# Side-chain edits at a nanobody interface with BcsS

The surface covered by the nanobody on BcsS, a cellulose biosynthesis protein from Nitrobacteraceae, was formed by several β-strands and their adjoining loops. It mixed aromatic and aliphatic side chains with polar groups, charges and exposed backbone.

Target sequence: MQAKAADWYTGASEPKPSKDWIVAVDSSATATSTGAEFASVTGTVALDQSLNVSGTRLRIETLAGTYKYDSSTTGERIRGDQAGVAVLGGYQWIAPRSALSVYGGVDVRDWRFSGSEVGGPSAGVRQGLKTAVEYYASPSDRLMLFAYGSYSTIYNAYYGRVKLGLAALGPVYVGPELAALGDDFYRQWRIGGHVTGLQLGGLQFGVSAGYQIDKSGSGGAYGSLDIRAAY

Starting nanobody: EVQLVESGGGLVQTGGSLRLSCTASGSISYFFAMGWYRQVPGTQYELVAGIRSGGSTNYEDSVKGRFTISRDNAKNTLYLQMNSLKPEDTGMYYCAGVRFYIFPTSWGQGTQVTVSS

Here is the predicted structure of the unmutated complex.
Amino acid sequence: MQAKAADWYTGASEPKPSKDWIVAVDSSATATSTGAEFASVTGTVALDQSLNVSGTRLRIETLAGTYKYDSSTTGERIRGDQAGVAVLGGYQWIAPRSALSVYGGVDVRDWRFSGSEVGGPSAGVRQGLKTAVEYYASPSDRLMLFAYGSYSTIYNAYYGRVKLGLAALGPVYVGPELAALGDDFYRQWRIGGHVTGLQLGGLQFGVSAGYQIDKSGSGGAYGSLDIRAAY
Amino acid sequence: EVQLVESGGGLVQTGGSLRLSCTASGSISYFFAMGWYRQVPGTQYELVAGIRSGGSTNYEDSVKGRFTISRDNAKNTLYLQMNSLKPEDTGMYYCAGVRFYIFPTSWGQGTQVTVSS
């Protein structure tokens, strides 16, 4: 007796690798009314098969960002700028309604500061290790869950984001999102809403907006744009 | 929730043709990608043919030139025209839609295709 479709939906077997799906590119940009801005572009390549089956992955993450904070020692308002690249290897487990990935590798960042910061990072390039976990799930036809977290040894930098979505308004998911990011010098938290799954020309778009607060207690609006392409 | 229902399977002789249909309970423009998968018992699923929201298509090598995927947005129906059928095309054929990330989020119950000598 051949297993019915519902049985294999529960993860009884993996699909055969697709011949097409080798690369995914994810871009994200966030701006805040308090002057913090962040952008990233991430490429993910299937190394041993394709993206639609479990396997090893190579991930290249690039990022750039700016934030402001008050020095704890001088009281001076400091603008911190960073740009970086990470080269990560990892493994992605693909199940019928979920995908979990774990990554690790080398992180390289270039830091600049607008003023003198006692006890802060010096300007220049630093190297470290980065780990990341990424989770996608659609537990039912109407629900989506996205979670991402990363940690870098460079100034203990971290980033986390969680989206929960309910299918509504046609082809999209809407729901809440939370995010947190920081390092030894800066912290930011976000709470907001998102619309995910907008489609145009073969690309998937997401937008988010809400309220954020940073290390100084300053709060304001934020907005984000996310774009995904897969080949 | 969008439900997918396949039809058009059956028994056919080698060299024959079948047209599979997959009717959705809602708009098929709802999906980022749709496709036909098949499974022979004891084997992995394989993507036979896919179509993306932008219209581009892809085919498994063994079916290129013989199978054609198409869709009719007005009827909310996905089709697979299967020509020059071979015994190795025998299997359970499933319609699937991808709404989130890269994995199918909606699946039909399947329709059997059997190709005899």
């Amino acid at each position: 007796m051949q297993a019915k479709a519902a049985d294999w939906y529960t993860g009884a077997s993996e699909p055969k690798p697709s011949k097409d799906w080798i690369v995914a590119v994810d871009s994200s940009a966030t701006a805040t009314s308090t002057g913090a801005e962040f952008a990233s572009v991430t490429g993910t390549v299937a190394l041993d098969q394709s993206l639609n089956v479990s396997g090893t992955r190579l991930r290249i993450e690039t990022l750039a960002g700016t934030y402001k904070y008050d020095s704890s020692t001088t009281g001076e308002r400091i603008r911190g700028d960073q740009a970086g690249v990470a080269v990560l290897g990892g493994y992605q487990w693909i199940a019928p309604r979920s995908a979990l990935s774990v990554y690790g590798g080398v992180d390289v960042r270039d830091w600049r500061f607008s003023g003198s910061e006692v006890g802060g990072p010096s300007a220049g390039v630093r190297q470290g290790l980065k780990t990341a976990v990424e989770y996608y799930a659609s537990p039912s036809d109407r629900l989506m869950l996205f979670a991402y977290g990363s940690y870098s040894t460079i100034y203990n930098a971290y980033y986390g984001r969680v989206k929960l979505g309910l299918a509504a308004l046609g082809p999209v998911y809407v729901g809440p999102e939370l995010a947190a990011l920081g390092d030894d010098f800066y912290r930011q938290w976000r709470i907001g809403g998102h619309v995910t799954g907008l489609q145009l020309g073969g690309l998937q778009f997401g937008v988010s907006a809400g309220y954020q607060i940073d290390k100084s207690g300053s709060g304001g609006a934020y907005g984000s744009l996310d774009i995904r392409a897969a080949y | 929730e969008v439900q997918l229902v396949e039809s058009g399977g059956g028994l056919v002789q080698t060299g024959g043709s079948l047209r599979l249909s997959c009717t959705a309970s809602g708009s098929i423009s709802y999906f980022f990608a749709m496709g036909w998968y098949r499974q022979v018992p004891g084997t992995q699923y394989e993507l036979v043919a896919g179509i993306r929201s932008g219209g581009s298509t892809n085919y498994e090598d063994s079916v290129k030139g013989r199978f054609t995927i198409s869709r009719d947005n007005a009827k909310n129906t996905l089709y697979l025209q299967m020509n020059s059928l071979k015994p190795e095309d025998t299997g359970m054929y499933y319609c699937a839609g991808v709404r989130f990330y890269i994995f199918p989020t909606s699946w039909g119950q399947g329709t059997q295709v059997t190709v005899s000598s």

All structures and binding changes were computed rather than measured, reflecting how a structure prediction model rated each variant's interface. Residues were numbered sequentially along each chain, without an antibody numbering scheme.

At the start, the binder's CDR3 lay against target residues including Y136, M144 and Y173, while CDR1 met target P171 and Q199, and CDR2 reached target D20. Each mutant carried binder edits chosen by a script and was built from, and compared with, the best design so far, called the reference.

## 1. N58P

In CDR2, N58P replaced an asparagine that rested against target D20. The mutant was predicted to bind better and became the reference. The proline met target K19, and the binder moved so that F32 reached target W21, while Y101 and I102 gained backbone hydrogen bonds with target Q204 and N52, respectively. Proline restricts the backbone, which may have favored this seating.

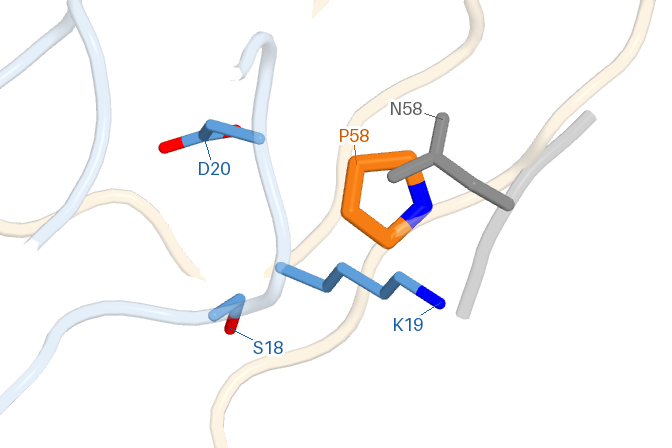
N58P beside target S18, K19 and D20, with the old side chain in gray, the new one in orange and target residues in blue. Only one of the repeated predictions is pictured each time, with dashes for its possible hydrogen bonds; the text follows the consensus of the predictions, so the two can differ.

## 2. Y30D, F32I and S53D

In CDR1, Y30D removed a ring touching target P171, and F32I removed one touching target W21, Q199, G202, L203, Q204 and A230. S53D replaced a CDR2 serine that grazed target Q199 and G202. Computed binding went down sharply, and the reference stood. The mutant could not be placed reliably. Lost aromatic surface or added negative charge could have been responsible, but the edits were not separated.

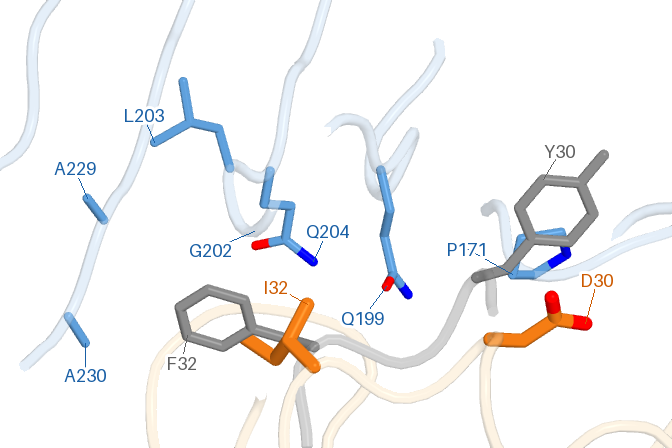
F32I and Y30D with target P171, Q199, G202, L203, Q204 and A230.

## 3. V98I

V98I lengthened a CDR3 valine that only brushed target Q204. Computed binding went up, and the edit was carried forward. The isoleucine reached target W21, suggesting that its extra carbon made useful contact with the indole ring. The binder also resettled: F32 exchanged target W21 and G202 for P171, and the framework gained contacts with target W8 and K16.

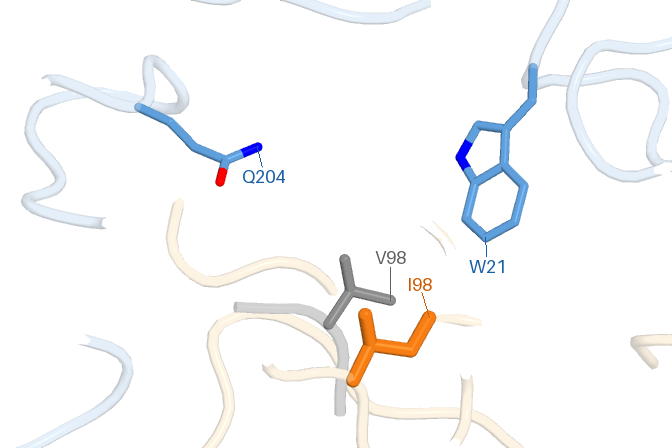
V98I with target W21 and Q204.

## 4. F103M

F103M put a flexible chain in place of a CDR3 ring lying across target R97, S98, A99, Y136 and A137. This mutant was predicted to bind worse and was set aside. Methionine retained only S98 and Y136 of those partners, and the binder's framework lost contacts with target K16. In this reference, methionine apparently covered the patch less fully.

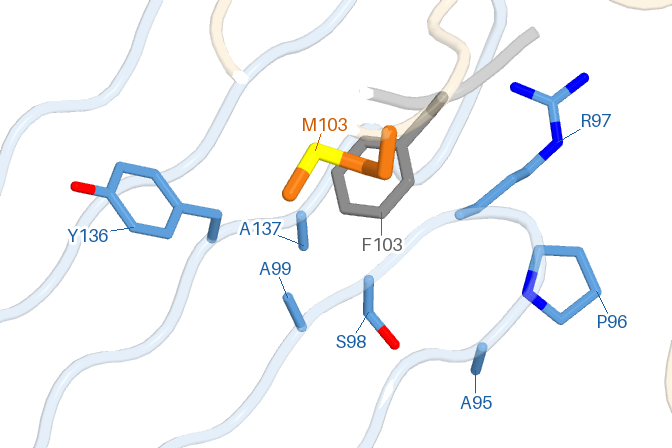
F103M with target R97, S98, A99, Y136 and A137.

## 5. F103I

F103I exchanged the same ring, on the same target patch, for a branched aliphatic side chain. Computed binding fell, so phenylalanine stayed. Isoleucine kept all the partners except target A99, but the binder moved and its F32 left target P171 and Q199. The cost may have come from this wider rearrangement as much as from local fit.

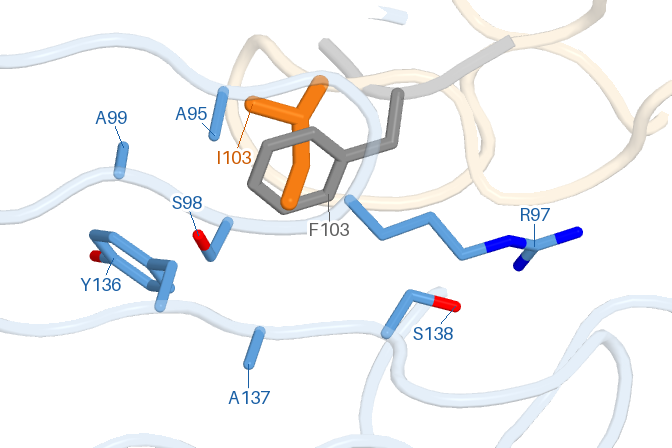
F103I with target R97, S98, A99, Y136, A137 and S138.

## 6. I102P

I102P altered a CDR3 isoleucine in contact with target W21, N52 and I94. The mutant was predicted to bind far worse and was dropped. No dependable arrangement of the complex emerged. Proline has less reach, lacks an amide hydrogen and constrains the backbone, any of which could have disturbed the loop's fit.

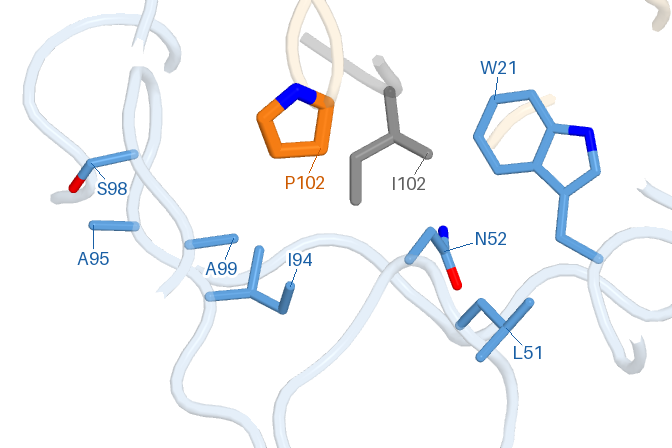
I102P laid onto the earlier design's pose, with target W21, L51, N52 and I94.

## 7. Y59L, I102L and F103M

Y59L changed a CDR2 tyrosine with no consistent target partner. In CDR3, I102L changed the residue touching target W21, N52 and I94, and F103M replaced the ring on target R97, S98, A99, Y136 and A137. Computed binding rose greatly, and all three edits entered the reference.

L102 lay among target W21, L51, R228 and A230, M103 met target R97, S98, Y136 and A137, and L59 grazed target S18. As the binder shifted, Y30 engaged target G170, P171 and Q199, while framework contacts with target K16 were lost. Since F103M alone had been unfavorable, the edits probably depended on one another, perhaps through a reseating of CDR3. The gain could not be assigned to any single one.

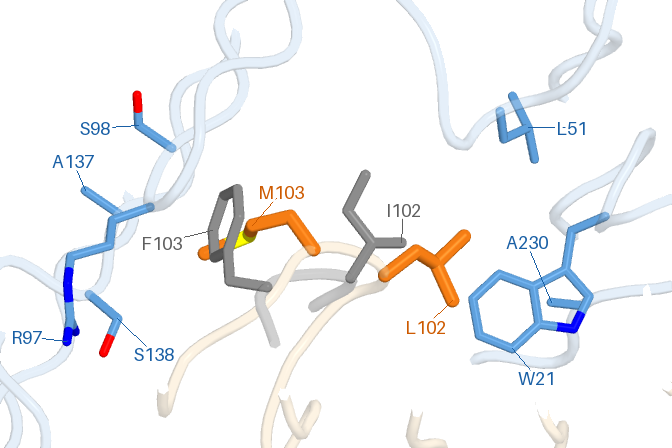
F103M and I102L with target W21, L51, R97, S98, A137, S138 and A230.

## 8. R52K

R52K replaced a CDR2 arginine that formed a salt bridge with target D20 and leaned on target W21. The mutant was predicted to bind worse, and arginine was retained. Lysine still touched W21 but lost the salt bridge. Positive charge alone seemed insufficient, probably because arginine reaches farther and can offer a carboxylate paired hydrogen bonds.

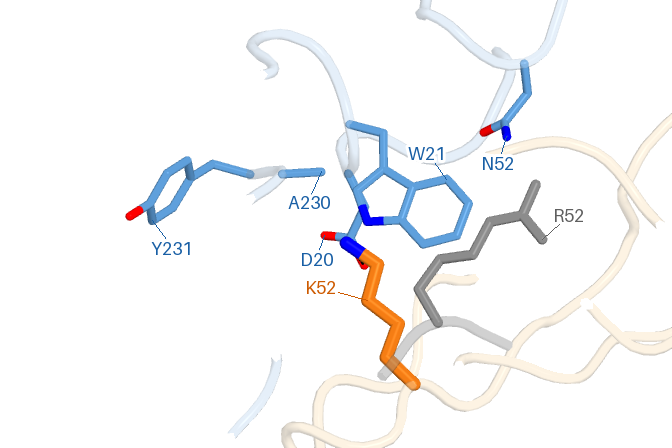
R52K with target D20, W21, N52 and A230.

## 9. P104D

P104D introduced an acid in place of a CDR3 proline that lightly touched target P96, R97 and S138. Computed binding dropped steeply, leaving the reference unchanged. The binder's position became too uncertain to assign contacts. Proline may have held the loop in shape, or the new charge may have been poorly accommodated.

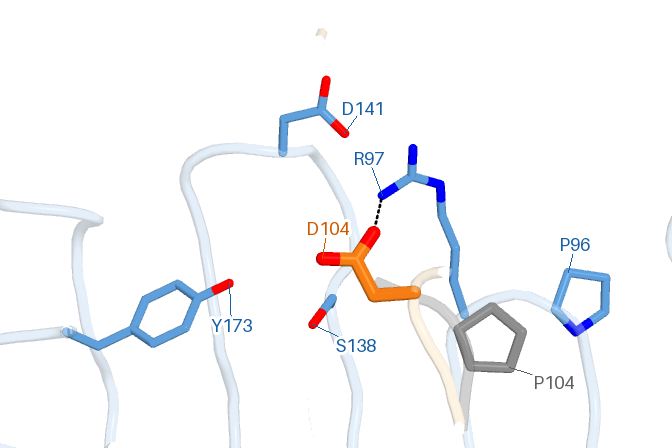
P104D with target P96, R97, S138, D141 and Y173.

## 10. F31L, Y101P and P104R

F31L changed a CDR1 residue that skimmed target Q199, and P104R changed the proline near target P96, R97 and S138. Y101P removed a CDR3 tyrosine that hydrogen-bonded to target Q92 and lay against target A99, Y136 and R228. The combination was predicted to bind much worse and was discarded.

The binder adopted a different orientation, with L31 grazing target P171 and R104 forming a salt bridge with target D20. P101 kept only target Y136 and a backbone hydrogen bond with target Q204. Removing one proline and adding another plausibly reshaped CDR3, although each edit's share remained unknown.

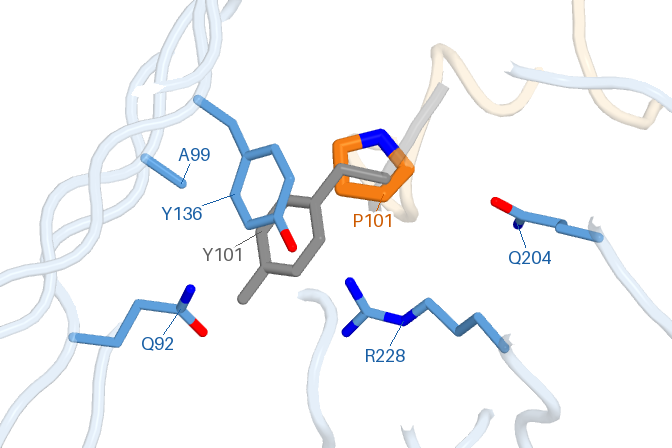
Y101P with target Q92, A99, Y136, Q204 and R228.

## 11. S56A

S56A removed the hydroxyl from a CDR2 serine that had no lasting contact with the target. Computed binding was essentially unchanged, and the edit was not kept. Alanine only brushed target S18, consistent with a peripheral position where the hydroxyl contributed little.

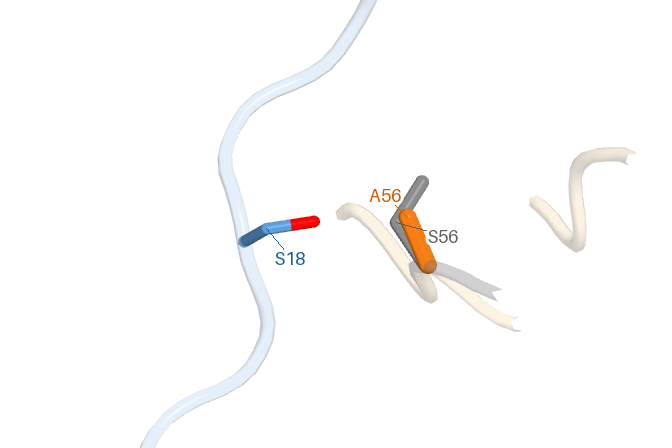
S56A with target S18.

## 12. R99S

R99S shortened a CDR3 arginine that hydrogen-bonded to the backbone of target G170 and P171 and rested on target P171 and Y173. Predicted binding fell by a large margin, so the reference was retained. Serine found no stable partner. The binder moved, gaining some contacts elsewhere, but its F32 lost target Q199 and G202. Arginine's long reach to backbone carbonyls probably anchored this side of the interface.

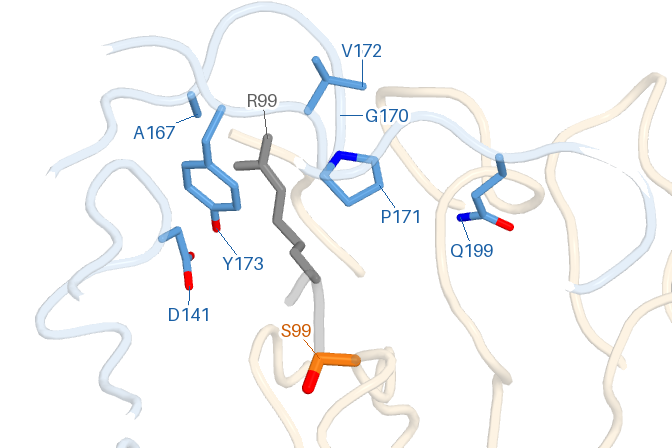
R99S with target G170, P171, V172, Y173 and Q199.

## 13. M103F

M103F restored the original phenylalanine where methionine touched target R97, S98, Y136 and A137. The mutant was predicted to bind far worse, and methionine stayed. The ring kept those partners and added target S138, so the contacts did not explain the loss. Together with mutant 4, this showed that the predicted preference had reversed once binder L59 and L102 were present, possibly because a flexible chain better suited the reseated loop.

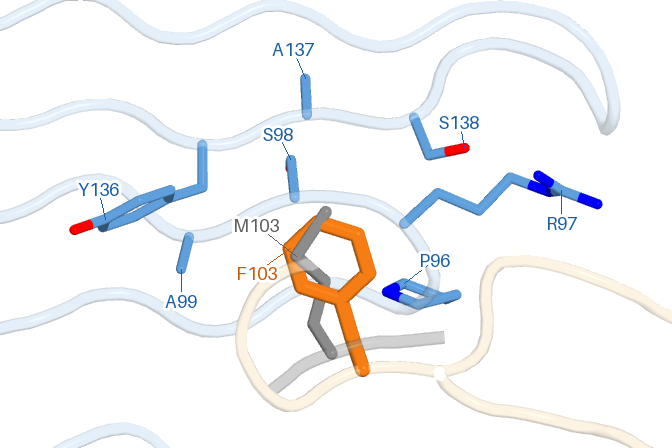
M103F with target R97, S98, Y136, A137 and S138.

## 14. R52S

R52S placed a small polar residue where the CDR2 arginine paired with target D20 and touched target W21. Computed binding went far down, and the edit was rejected. Serine remained against W21 without the salt bridge, and in the shifted complex binder Y101 lost target Q92 and A99. The loss exceeded that with lysine, suggesting that length or charge mattered beyond the bridge itself.

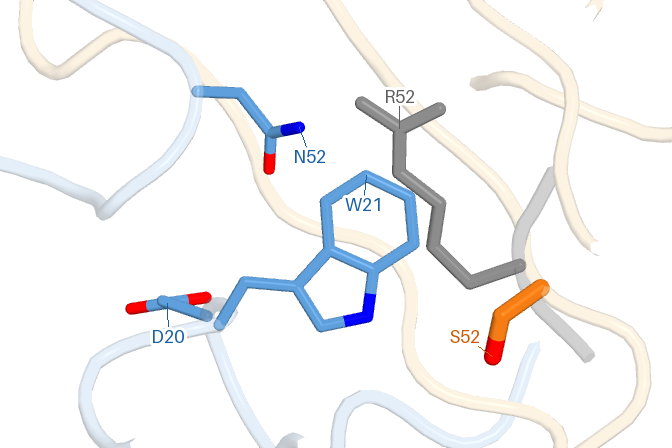
R52S with target D20, W21 and N52.

## 15. Y101I

Y101I replaced the CDR3 tyrosine that hydrogen-bonded to target Q92 and contacted target A99, Y136 and R228. This mutant was predicted to bind much worse and was not carried forward. Its placement on the target was unresolved. Isoleucine has neither a flat ring nor a hydroxyl, so hydrophobicity alone was probably inadequate at this partly polar site.

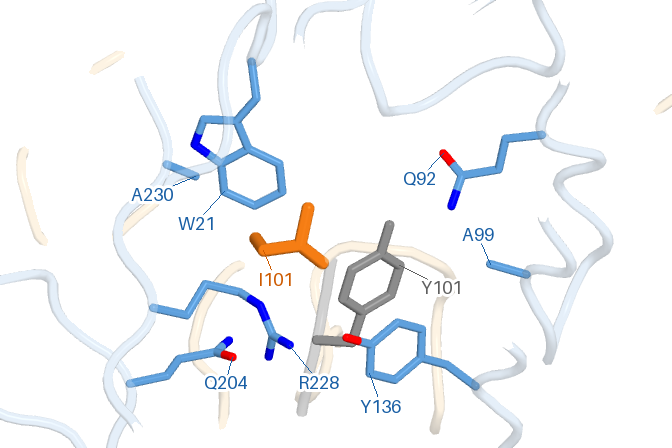
Y101I laid onto the earlier design's pose, with target Q92, A99, Y136, Q204 and R228.

## 16. T57V

T57V swapped a hydroxyl for a methyl group on a CDR2 threonine lacking a regular target contact. The mutant was predicted to bind about as well as the reference, which remained in place. V57 gained a backbone hydrogen bond with target S18, and binder T105 gained one with target S138 as the complex adjusted. These bonds apparently brought little net benefit.

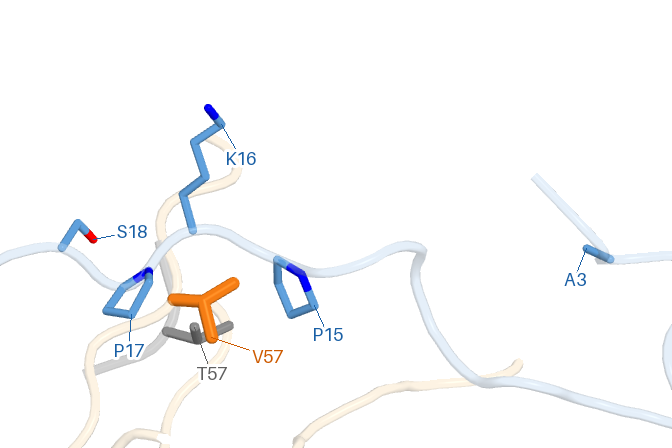
T57V with target P15, K16, P17 and S18.

## The resulting design and the target's preferences

Mutant 7 was the best design overall. It carried N58P, Y59L, V98I, I102L and F103M, had a confidently modelled interface, and was predicted to bind far better than the starting nanobody.

Final nanobody: EVQLVESGGGLVQTGGSLRLSCTASGSISYFFAMGWYRQVPGTQYELVAGIRSGGSTPLEDSVKGRFTISRDNAKNTLYLQMNSLKPEDTGMYYCAGIRFYLMPTSWGQGTQVTVSS

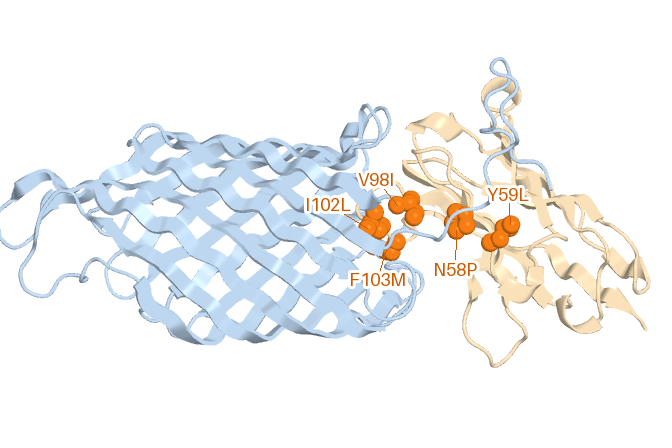
The whole final complex, with the target in pale blue, the binder in pale orange and side chains that differ from the start as orange spheres.

The predictions favored an interface carried mainly by CDR3. Binder position 99 called for an arginine reaching the backbone of target G170 and P171, and position 101 for a tyrosine combining ring contacts with a hydrogen bond to target Q92. In CDR2, arginine at 52 linked target D20 and W21, and proline was preferred to asparagine at 58.

Target W21 gathered hydrophobic binder side chains, namely F32, I98 and L102, although only I98 was shown to help by a single edit. Binder F100 touched target Y136, M144, Y173 and T196 but was never varied. At binder position 103, the preferred hydrophobic residue depended on context: phenylalanine alongside Y59 and I102, and methionine alongside L59 and L102.

The predictions disfavored shortening binder R52 or R99, replacing the ring at 101, introducing proline at 102, and exchanging the proline at 104 for aspartate. They also disfavored removing the rings at 30 and 32 while adding acids at 30 and 53. Conservative edits at binder positions 56 and 57 were tolerated but offered no computed gain.